Scientist: The target is a PqqD family protein from Paenibacillaceae: MNHYIRKSSCETIVLDDETMILNPESLTITKISQVGGFCWSQLSAAQSVHTLSAAVQEHYGDTELSVEQDITEFLFDLLECGLIEAKE

The starting nanobody, numbered sequentially along its chain, is: QVQLQESGGGLVQAGGSLRLSCAASGSINRILDAGWYRQAPGKQRELVAAISSDGNTDYANSVKGRFTISRDNAANTVYLQMNSLKPEDTAVYYCNVVIERHFGLEREYWGQGTQVTVSS

Predicted structure:
Amino acid sequence: MNHYIRKSSCETIVLDDETMILNPESLTITKISQVGGFCWSQLSAAQSVHTLSAAVQEHYGDTELSVEQDITEFLFDLLECGLIEAKE
Amino acid sequence: QVQLQESGGGLVQAGGSLRLSCAASGSINRILDAGWYRQAPGKQRELVAAISSDGNTDYANSVKGRFTISRDNAANTVYLQMNSLKPEDTAVYYCNVVIERHFGLEREYWGQGTQVTVSS
């Protein structure tokens, strides 16, 4: 089962309901929603799709079946943006 | 994942019309900004038309009055109506979209390109 963790070089800025992630290696700024910011905060420690999905469901009380798929695609996006790394 | 499917290109005589379509599918919240670019052999890719998420449009001077960009948000599709085509419009046309992904994340996508050839 793959685990993911945010790259320590990235900096996080929270303004109002938005989270901005600065990647100094690529010189990019990535903006994500409040739910994305929660996920990003959990990724300070290694997370799987399952552990991250469970954390989202507990925090927001949502039990929809699509949560794991949404998290999977979000992690894929963060990987392609160079913001997280996979751990075996 | 997101896929773009371009269609509507082909061969047409000068003075004719074509309508390009760019349909986005997969896990998409919505299309934000979109545009069409073109590249003729030996030239740099240039913006042809753009449409913002709030519907504001912008056009290259060479196509104003002949081309119209539009969008169908329910179908996640962007269109380019090309009228009064000229041989100098011959190029590969590329769809470009910025798509809102899960949790508000925005990503940019490019189509594979569709050939438009205008014969004199």

Colleague: Every structure here, and every gain, loss or tie, is computed rather than measured.

Scientist: What does Phe103 to Tyr do in the binder's CDR3 loop?

Colleague: Phe103 rests against target Val35, Gly36, Asp70, Ile71 and Phe74, and its backbone hydrogen-bonds to target Ser33. With Tyr, the modelled interface deteriorates. The ring also reaches target Cys39, but the Ser33 bonds disappear and binder Arg107 loses packing. A hydroxyl probably sits poorly in this largely nonpolar pocket.

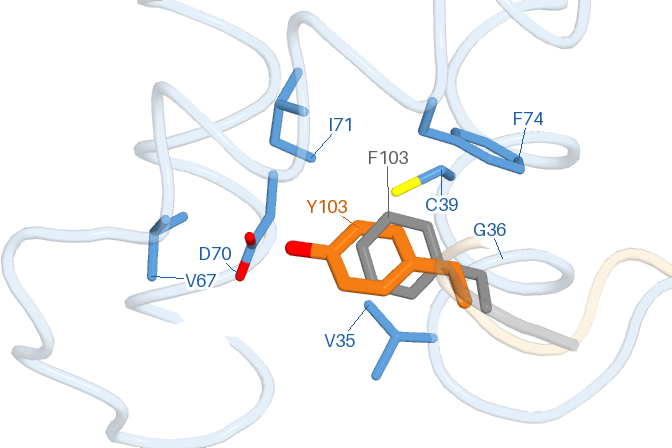
Phe103 to Tyr near target Val35, Cys39 and Phe74, with the old side chain gray, the new one orange and target residues blue. Each close-up shows one of several predicted models, with close polar atoms joined by dashes; a bond that most other predictions lack is treated as absent in the text.

Scientist: And Arg101 to His?

Colleague: Arg101, also in CDR3, forms salt bridges with Glu73 and Asp77 on a target helix. The swap is predicted to weaken binding sharply, and no reliable pose emerges. Histidine is shorter and mostly uncharged, so it presumably cannot hold both acids.

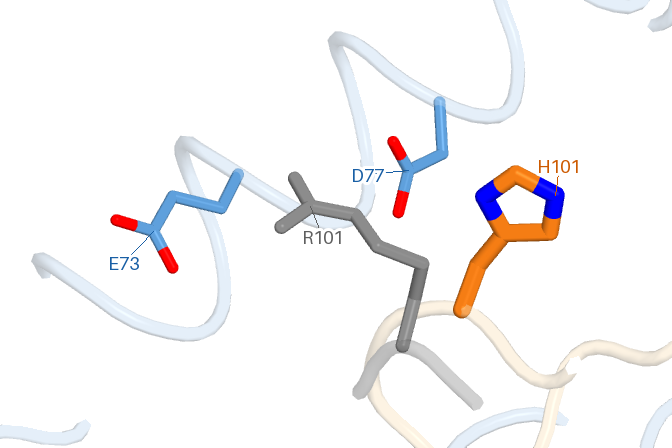
Arg101 to His beside target Glu73 and Asp77.

Scientist: How about Arg30 to Gly together with Phe103 to Leu?

Colleague: Arg30, in CDR1, has no stable partner on the target, while Phe103 fills the pocket. The modelled interface improves, making this mutant the parent sequence. Gly30 makes no lasting contact either. Leu103 keeps most of the packing and bonds through its backbone to target Gly36. Binder Gly104 and Glu106 gain backbone bonds to target Ser33 and Lys31. That pairing with the target's strand may explain the gain, though neither swap can be credited alone.

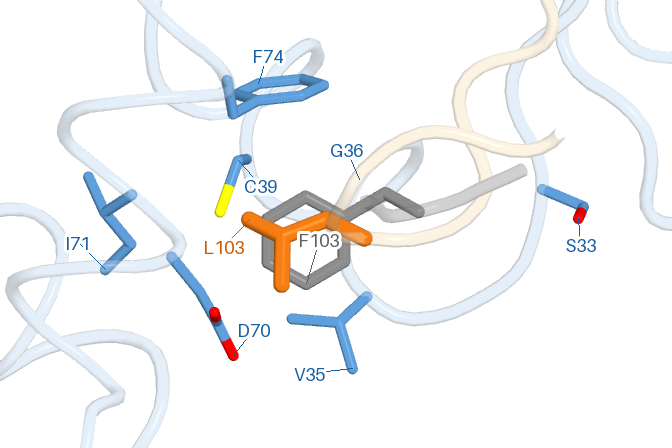
Phe103 to Leu among target Ser33, Val35, Gly36 and Phe74.

Scientist: Suppose we combine His102 to Trp, Gly104 to Leu and Arg107 to Tyr.

Colleague: In this stretch of CDR3, His102 touches target Asp70 and Glu73, Gly104 bonds to target Ser33, and Arg107 forms salt bridges with target Asp77 and Glu80. Predicted binding falls steeply, leaving no trustworthy pose. Added bulk and lost charge are both plausible causes.

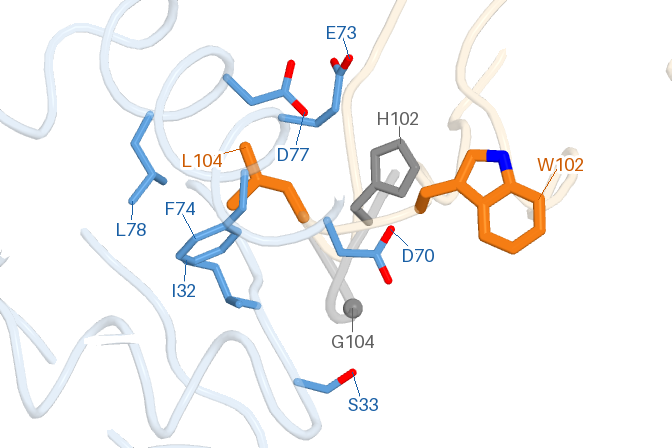
His102 to Trp and Gly104 to Leu, laid onto the parent's pose near target Ser33, Asp70 and Glu73.

Scientist: What about Gly104 to Leu alone?

Colleague: Gly104's only contact is that backbone bond to target Ser33. The modelled interface deteriorates badly, again without a dependable pose, so this swap alone is enough to disrupt it. Glycine's small size and backbone freedom probably help the loop lie against the strand.

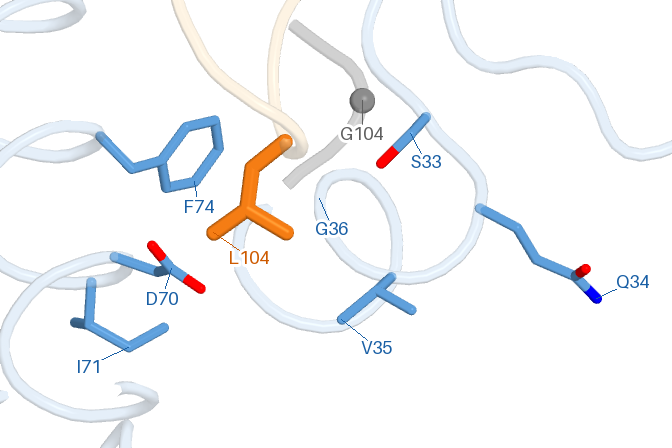
Gly104 to Leu near target Ser33, Val35 and Phe74.

Scientist: What happens with His102 to Pro?

Colleague: His102 lies against target Asp70 and Glu73, hydrogen-bonding to Asp70. Proline is predicted to strengthen binding, and it joins the parent sequence. It touches both residues but gives up the hydrogen bond. Its ring restricts the backbone, which may hold the loop in a shape that suits the target.

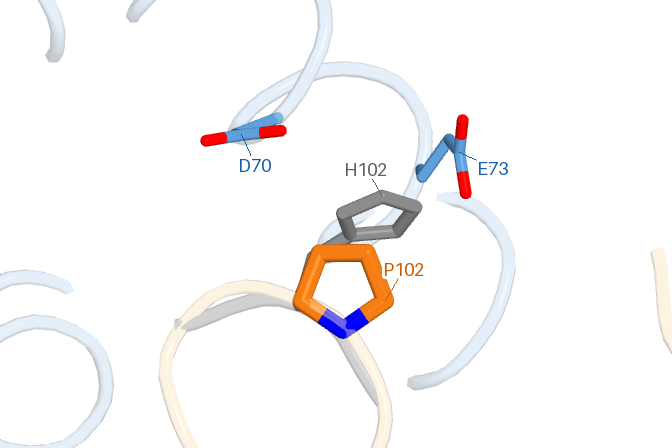
His102 to Pro against target Asp70 and Glu73.

Scientist: And if we then change Pro102 to Leu?

Colleague: Pro102 sits on those two target acids. Here the modelled interface deteriorates greatly. The binder shifts, Leu102 bonds through its backbone to target Ser33, and binder Leu103 and Gly104 lose their bonds to target Gly36 and Ser33. Proline's benefit therefore seems to come from shape more than from being nonpolar.

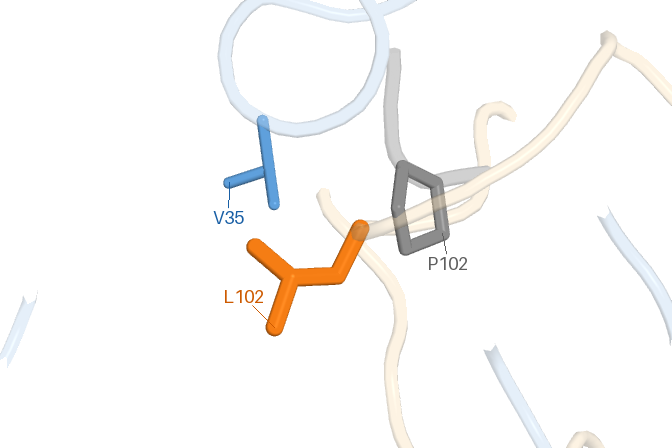
Pro102 to Leu near target Val35, with the old binder laid onto the new pose.

Scientist: What does Leu103 to Phe do in this background?

Colleague: Leu103 touches target Val35, Asp70, Ile71 and Phe74 and bonds to target Gly36. Predicted binding is essentially unchanged, so Leu stays. Phe reaches target Cys39 and bonds to target Ser33, while binder Gly104 and Glu106 lose their strand bonds. Broader packing appears to offset poorer pairing.

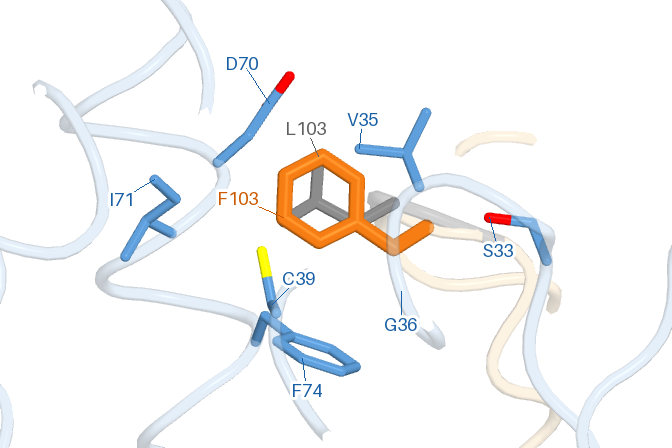
Leu103 to Phe among target Ser33, Val35, Cys39 and Phe74.

Scientist: How does Leu105 to Trp fare?

Colleague: Leu105, in CDR3, lies between the target's strand and helix, touching Thr30, Ile32, Phe74, Asp77 and Leu78. The swap is predicted to weaken binding considerably. Trp keeps those contacts and adds target Cys81, but binder Glu106 loses its backbone bond and packing with target Lys31, and binder Arg101 stops packing on target Asp77. The large ring probably displaces its neighbours.

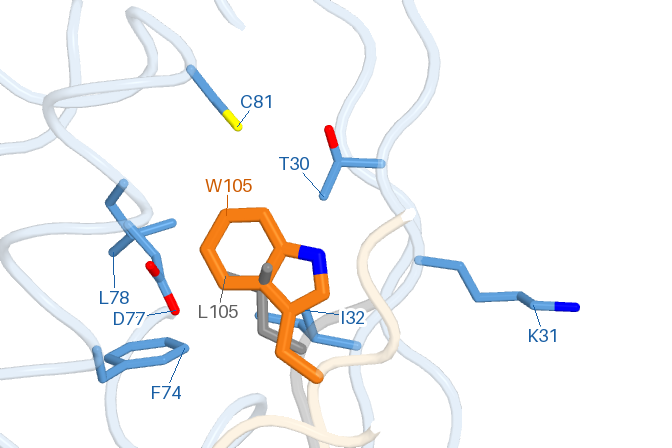
Leu105 to Trp among target Thr30, Ile32, Phe74, Leu78 and Cys81.

Scientist: Take Pro102 to His, Leu103 to Phe and Arg107 to Lys together.

Colleague: Pro102 rests on target Asp70 and Glu73, Leu103 occupies the pocket, and Arg107 touches target Asp77, Glu80 and Cys81. The modelled interface deteriorates. His102 hydrogen-bonds to Glu73, and Lys107 retains both salt bridges but misses Cys81. Binder Gly104 and Glu106 lose their strand bonds. Since Phe103 alone is neutral, the swaps at 102 and 107 are likelier causes.

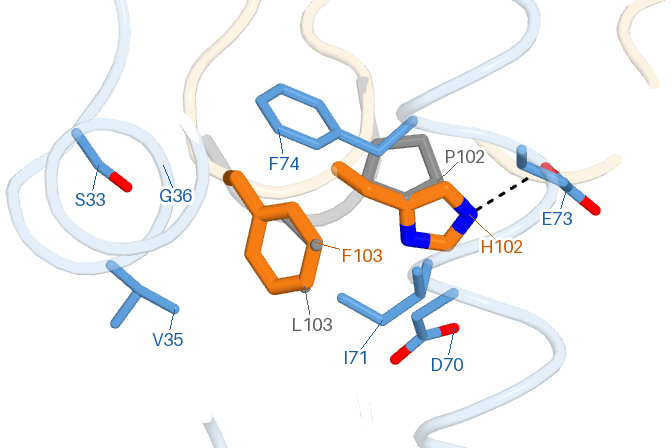
Leu103 to Phe and Pro102 to His near target Ser33, Asp70, Glu73 and Phe74.

Scientist: What of Ser27 to Leu, Arg101 to Thr and Leu103 to Glu?

Colleague: Ser27, in CDR1, hydrogen-bonds to target Glu73, Arg101 bridges target Glu73 and Asp77, and Leu103 fills the pocket. Predicted binding is much weaker, with no convincing pose. Removing a positive charge and adding a negative one likely suits this acidic surface poorly, though the effects cannot be separated.

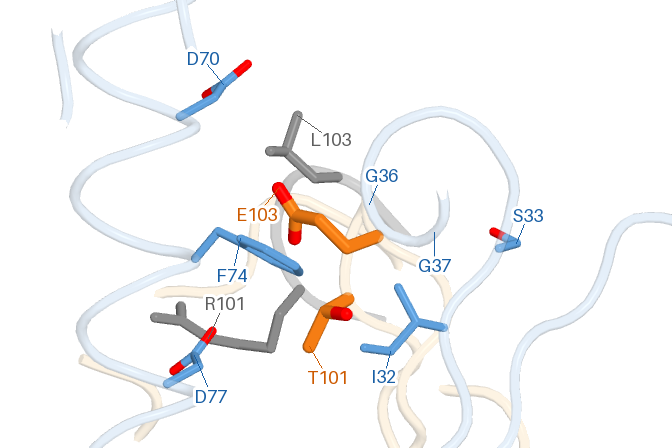
Leu103 to Glu and Arg101 to Thr, laid onto the parent's pose near target Asp70, Phe74 and Asp77.

Scientist: And Ile99 to Leu with Pro102 to His?

Colleague: Ile99, in CDR3, makes no consistent target contact, and Pro102 touches target Asp70 and Glu73. The modelled interface deteriorates markedly. Leu99 gains no partner. His102 now touches target Glu73, Phe74 and Asp77, while binder Arg101 trades its salt bridge with target Glu73 for one with Glu80. The loop seems to slide along the helix, perhaps for lack of proline's restraint.

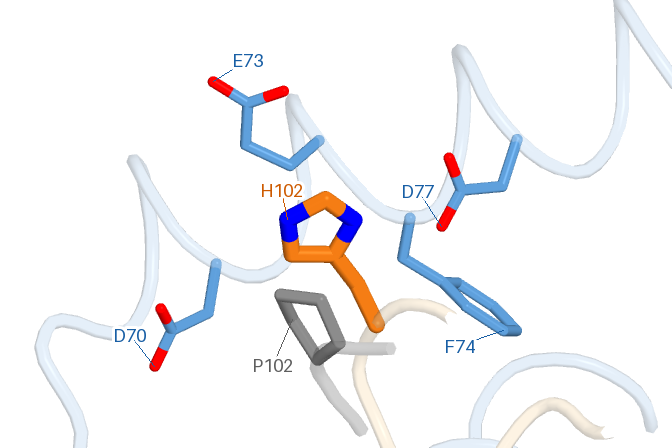
Pro102 to His beside target Asp70, Glu73, Phe74 and Asp77.

Scientist: Consider Ser27 to Tyr, Leu103 to Lys and Gly104 to Thr.

Colleague: Ser27 bonds to target Glu73, Leu103 sits in the pocket, and Gly104 pairs with target Ser33. This mutant is predicted to weaken binding severely and yields no credible pose. Burying a charge at 103 or restricting the backbone at 104 could be responsible, but no swap is isolated.

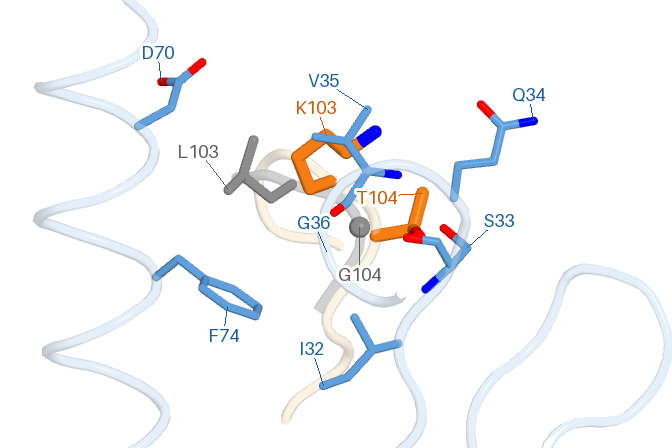
Leu103 to Lys and Gly104 to Thr, laid onto the parent's pose near target Ser33, Val35 and Phe74.

Scientist: What does Gly104 to Phe give?

Colleague: Gly104 contributes its backbone bond to target Ser33. The modelled interface deteriorates, though less than with Leu there. Phe104 touches target Thr30, Ile32, Phe74, Asp77 and Leu78, the surface binder Leu105 covers in the parent sequence. Binder Leu103 switches its backbone bond from target Gly36 to Ser33. The loop apparently has to rearrange to house the ring.

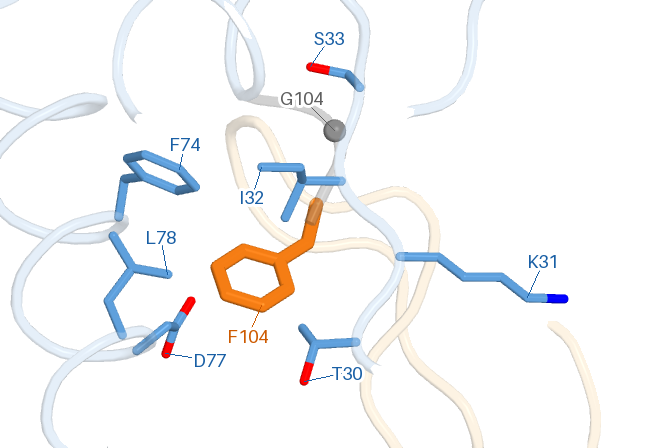
Gly104 to Phe near target Thr30, Ile32, Phe74 and Leu78.

Scientist: How about Leu103 to Trp with Glu106 to Trp?

Colleague: Leu103 holds the pocket, while Glu106, in CDR3, meets target Lys31 through packing, a backbone bond and a salt bridge. Expected binding drops a long way. Trp103 reaches target Cys39, but binder Pro102 loses its helix contacts and Gly104 its strand bond. Trp106 merely rests against Lys31. Crowding and lost polar bonds may both contribute.

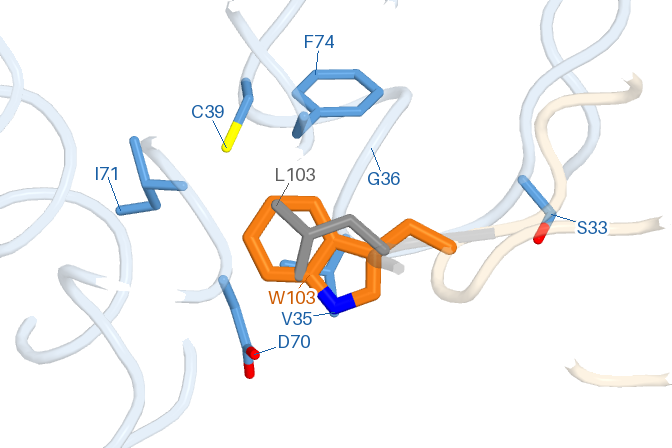
Leu103 to Trp among target Val35, Cys39, Ile71 and Phe74.

Scientist: And Leu103 to Phe, Gly104 to Asp and Arg107 to Pro?

Colleague: Leu103 is in the pocket, Gly104 pairs with target Ser33, and Arg107 bridges target Asp77 and Glu80. Together the swaps are predicted to weaken binding. Phe103 stays in the pocket and Asp104 keeps the Ser33 bond, so that bond does not strictly require glycine. Pro107 touches only target Cys81, and binder Pro102 loses its helix contacts. The missing salt bridges are a plausible cause.

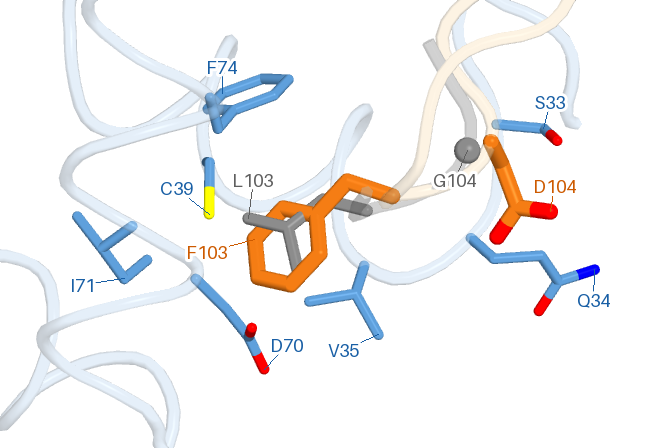
Leu103 to Phe and Gly104 to Asp near target Ser33, Gln34, Val35 and Phe74.

Scientist: What about Asn29 to Arg, Ala34 to Gly and Ile99 to Leu?

Colleague: Asn29 and Ala34, in CDR1, and Ile99, in CDR3, all lack stable target contacts. The modelled interface improves, and this becomes the parent sequence. Arg29 just grazes target Asp70, the other two gain no partners, and binder Arg107 loses packing on target Asp77 while keeping its salt bridges. The contacts don't explain the gain. Extra positive charge or altered loop support might.

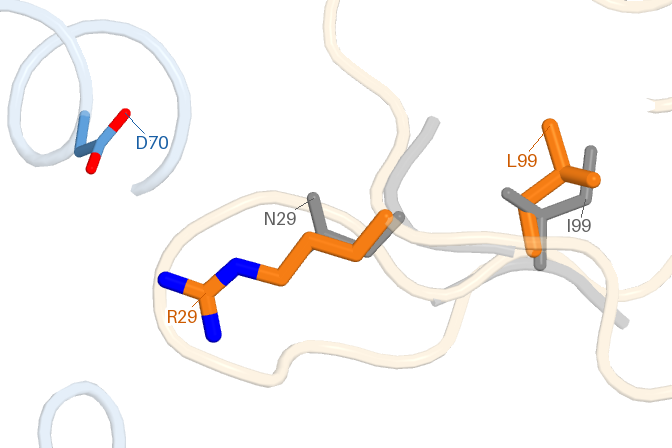
Asn29 to Arg and Ile99 to Leu, shown with target Asp70.

Scientist: Which design is best overall?

Colleague: That one, with a confidently modelled interface and far stronger predicted binding than the start. It carries Arg29, Gly30, Gly34, Leu99, Pro102 and Leu103: QVQLQESGGGLVQAGGSLRLSCAASGSIRGILDGGWYRQAPGKQRELVAAISSDGNTDYANSVKGRFTISRDNAANTVYLQMNSLKPEDTAVYYCNVVLERPLGLEREYWGQGTQVTVSS

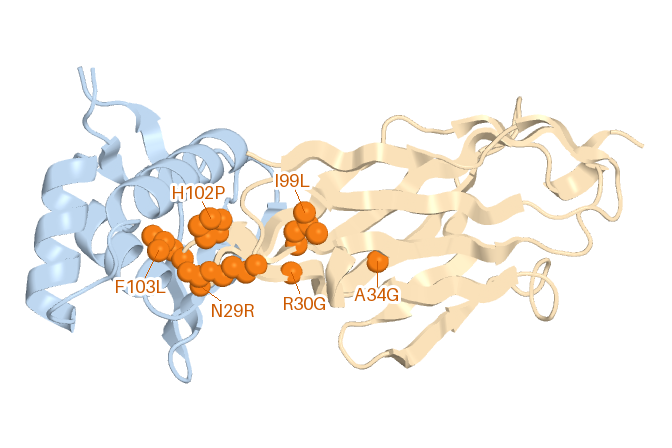
The final complex, with the target pale blue, the binder pale orange and side chains that differ from the start as orange spheres.

Scientist: So what does this target want from a binder?

Colleague: The predictions favor a CDR3 with a nonpolar centre and positive flanks. Binder position 103 suits Leu or Phe, against target Val35, Ile71 and Phe74, and 105 suits Leu, against target Ile32, Phe74 and Leu78. Arginines at 101 and 107 meet the target's acidic row of Glu73, Asp77 and Glu80. Pro102 appears to set the loop's shape, while Gly104 and Glu106 pair through their backbones with target Ser33 and Lys31.

They disfavor losing Arg101, Leu at 102, Tyr at 103, bulk at 104 and Trp at 105. Charge or Trp at 103 and replacements for Arg107 also look unfavorable, though they appear only alongside other swaps. Extra contacts from a larger side chain are a poor predicted trade when they disturb the loop's backbone pairing.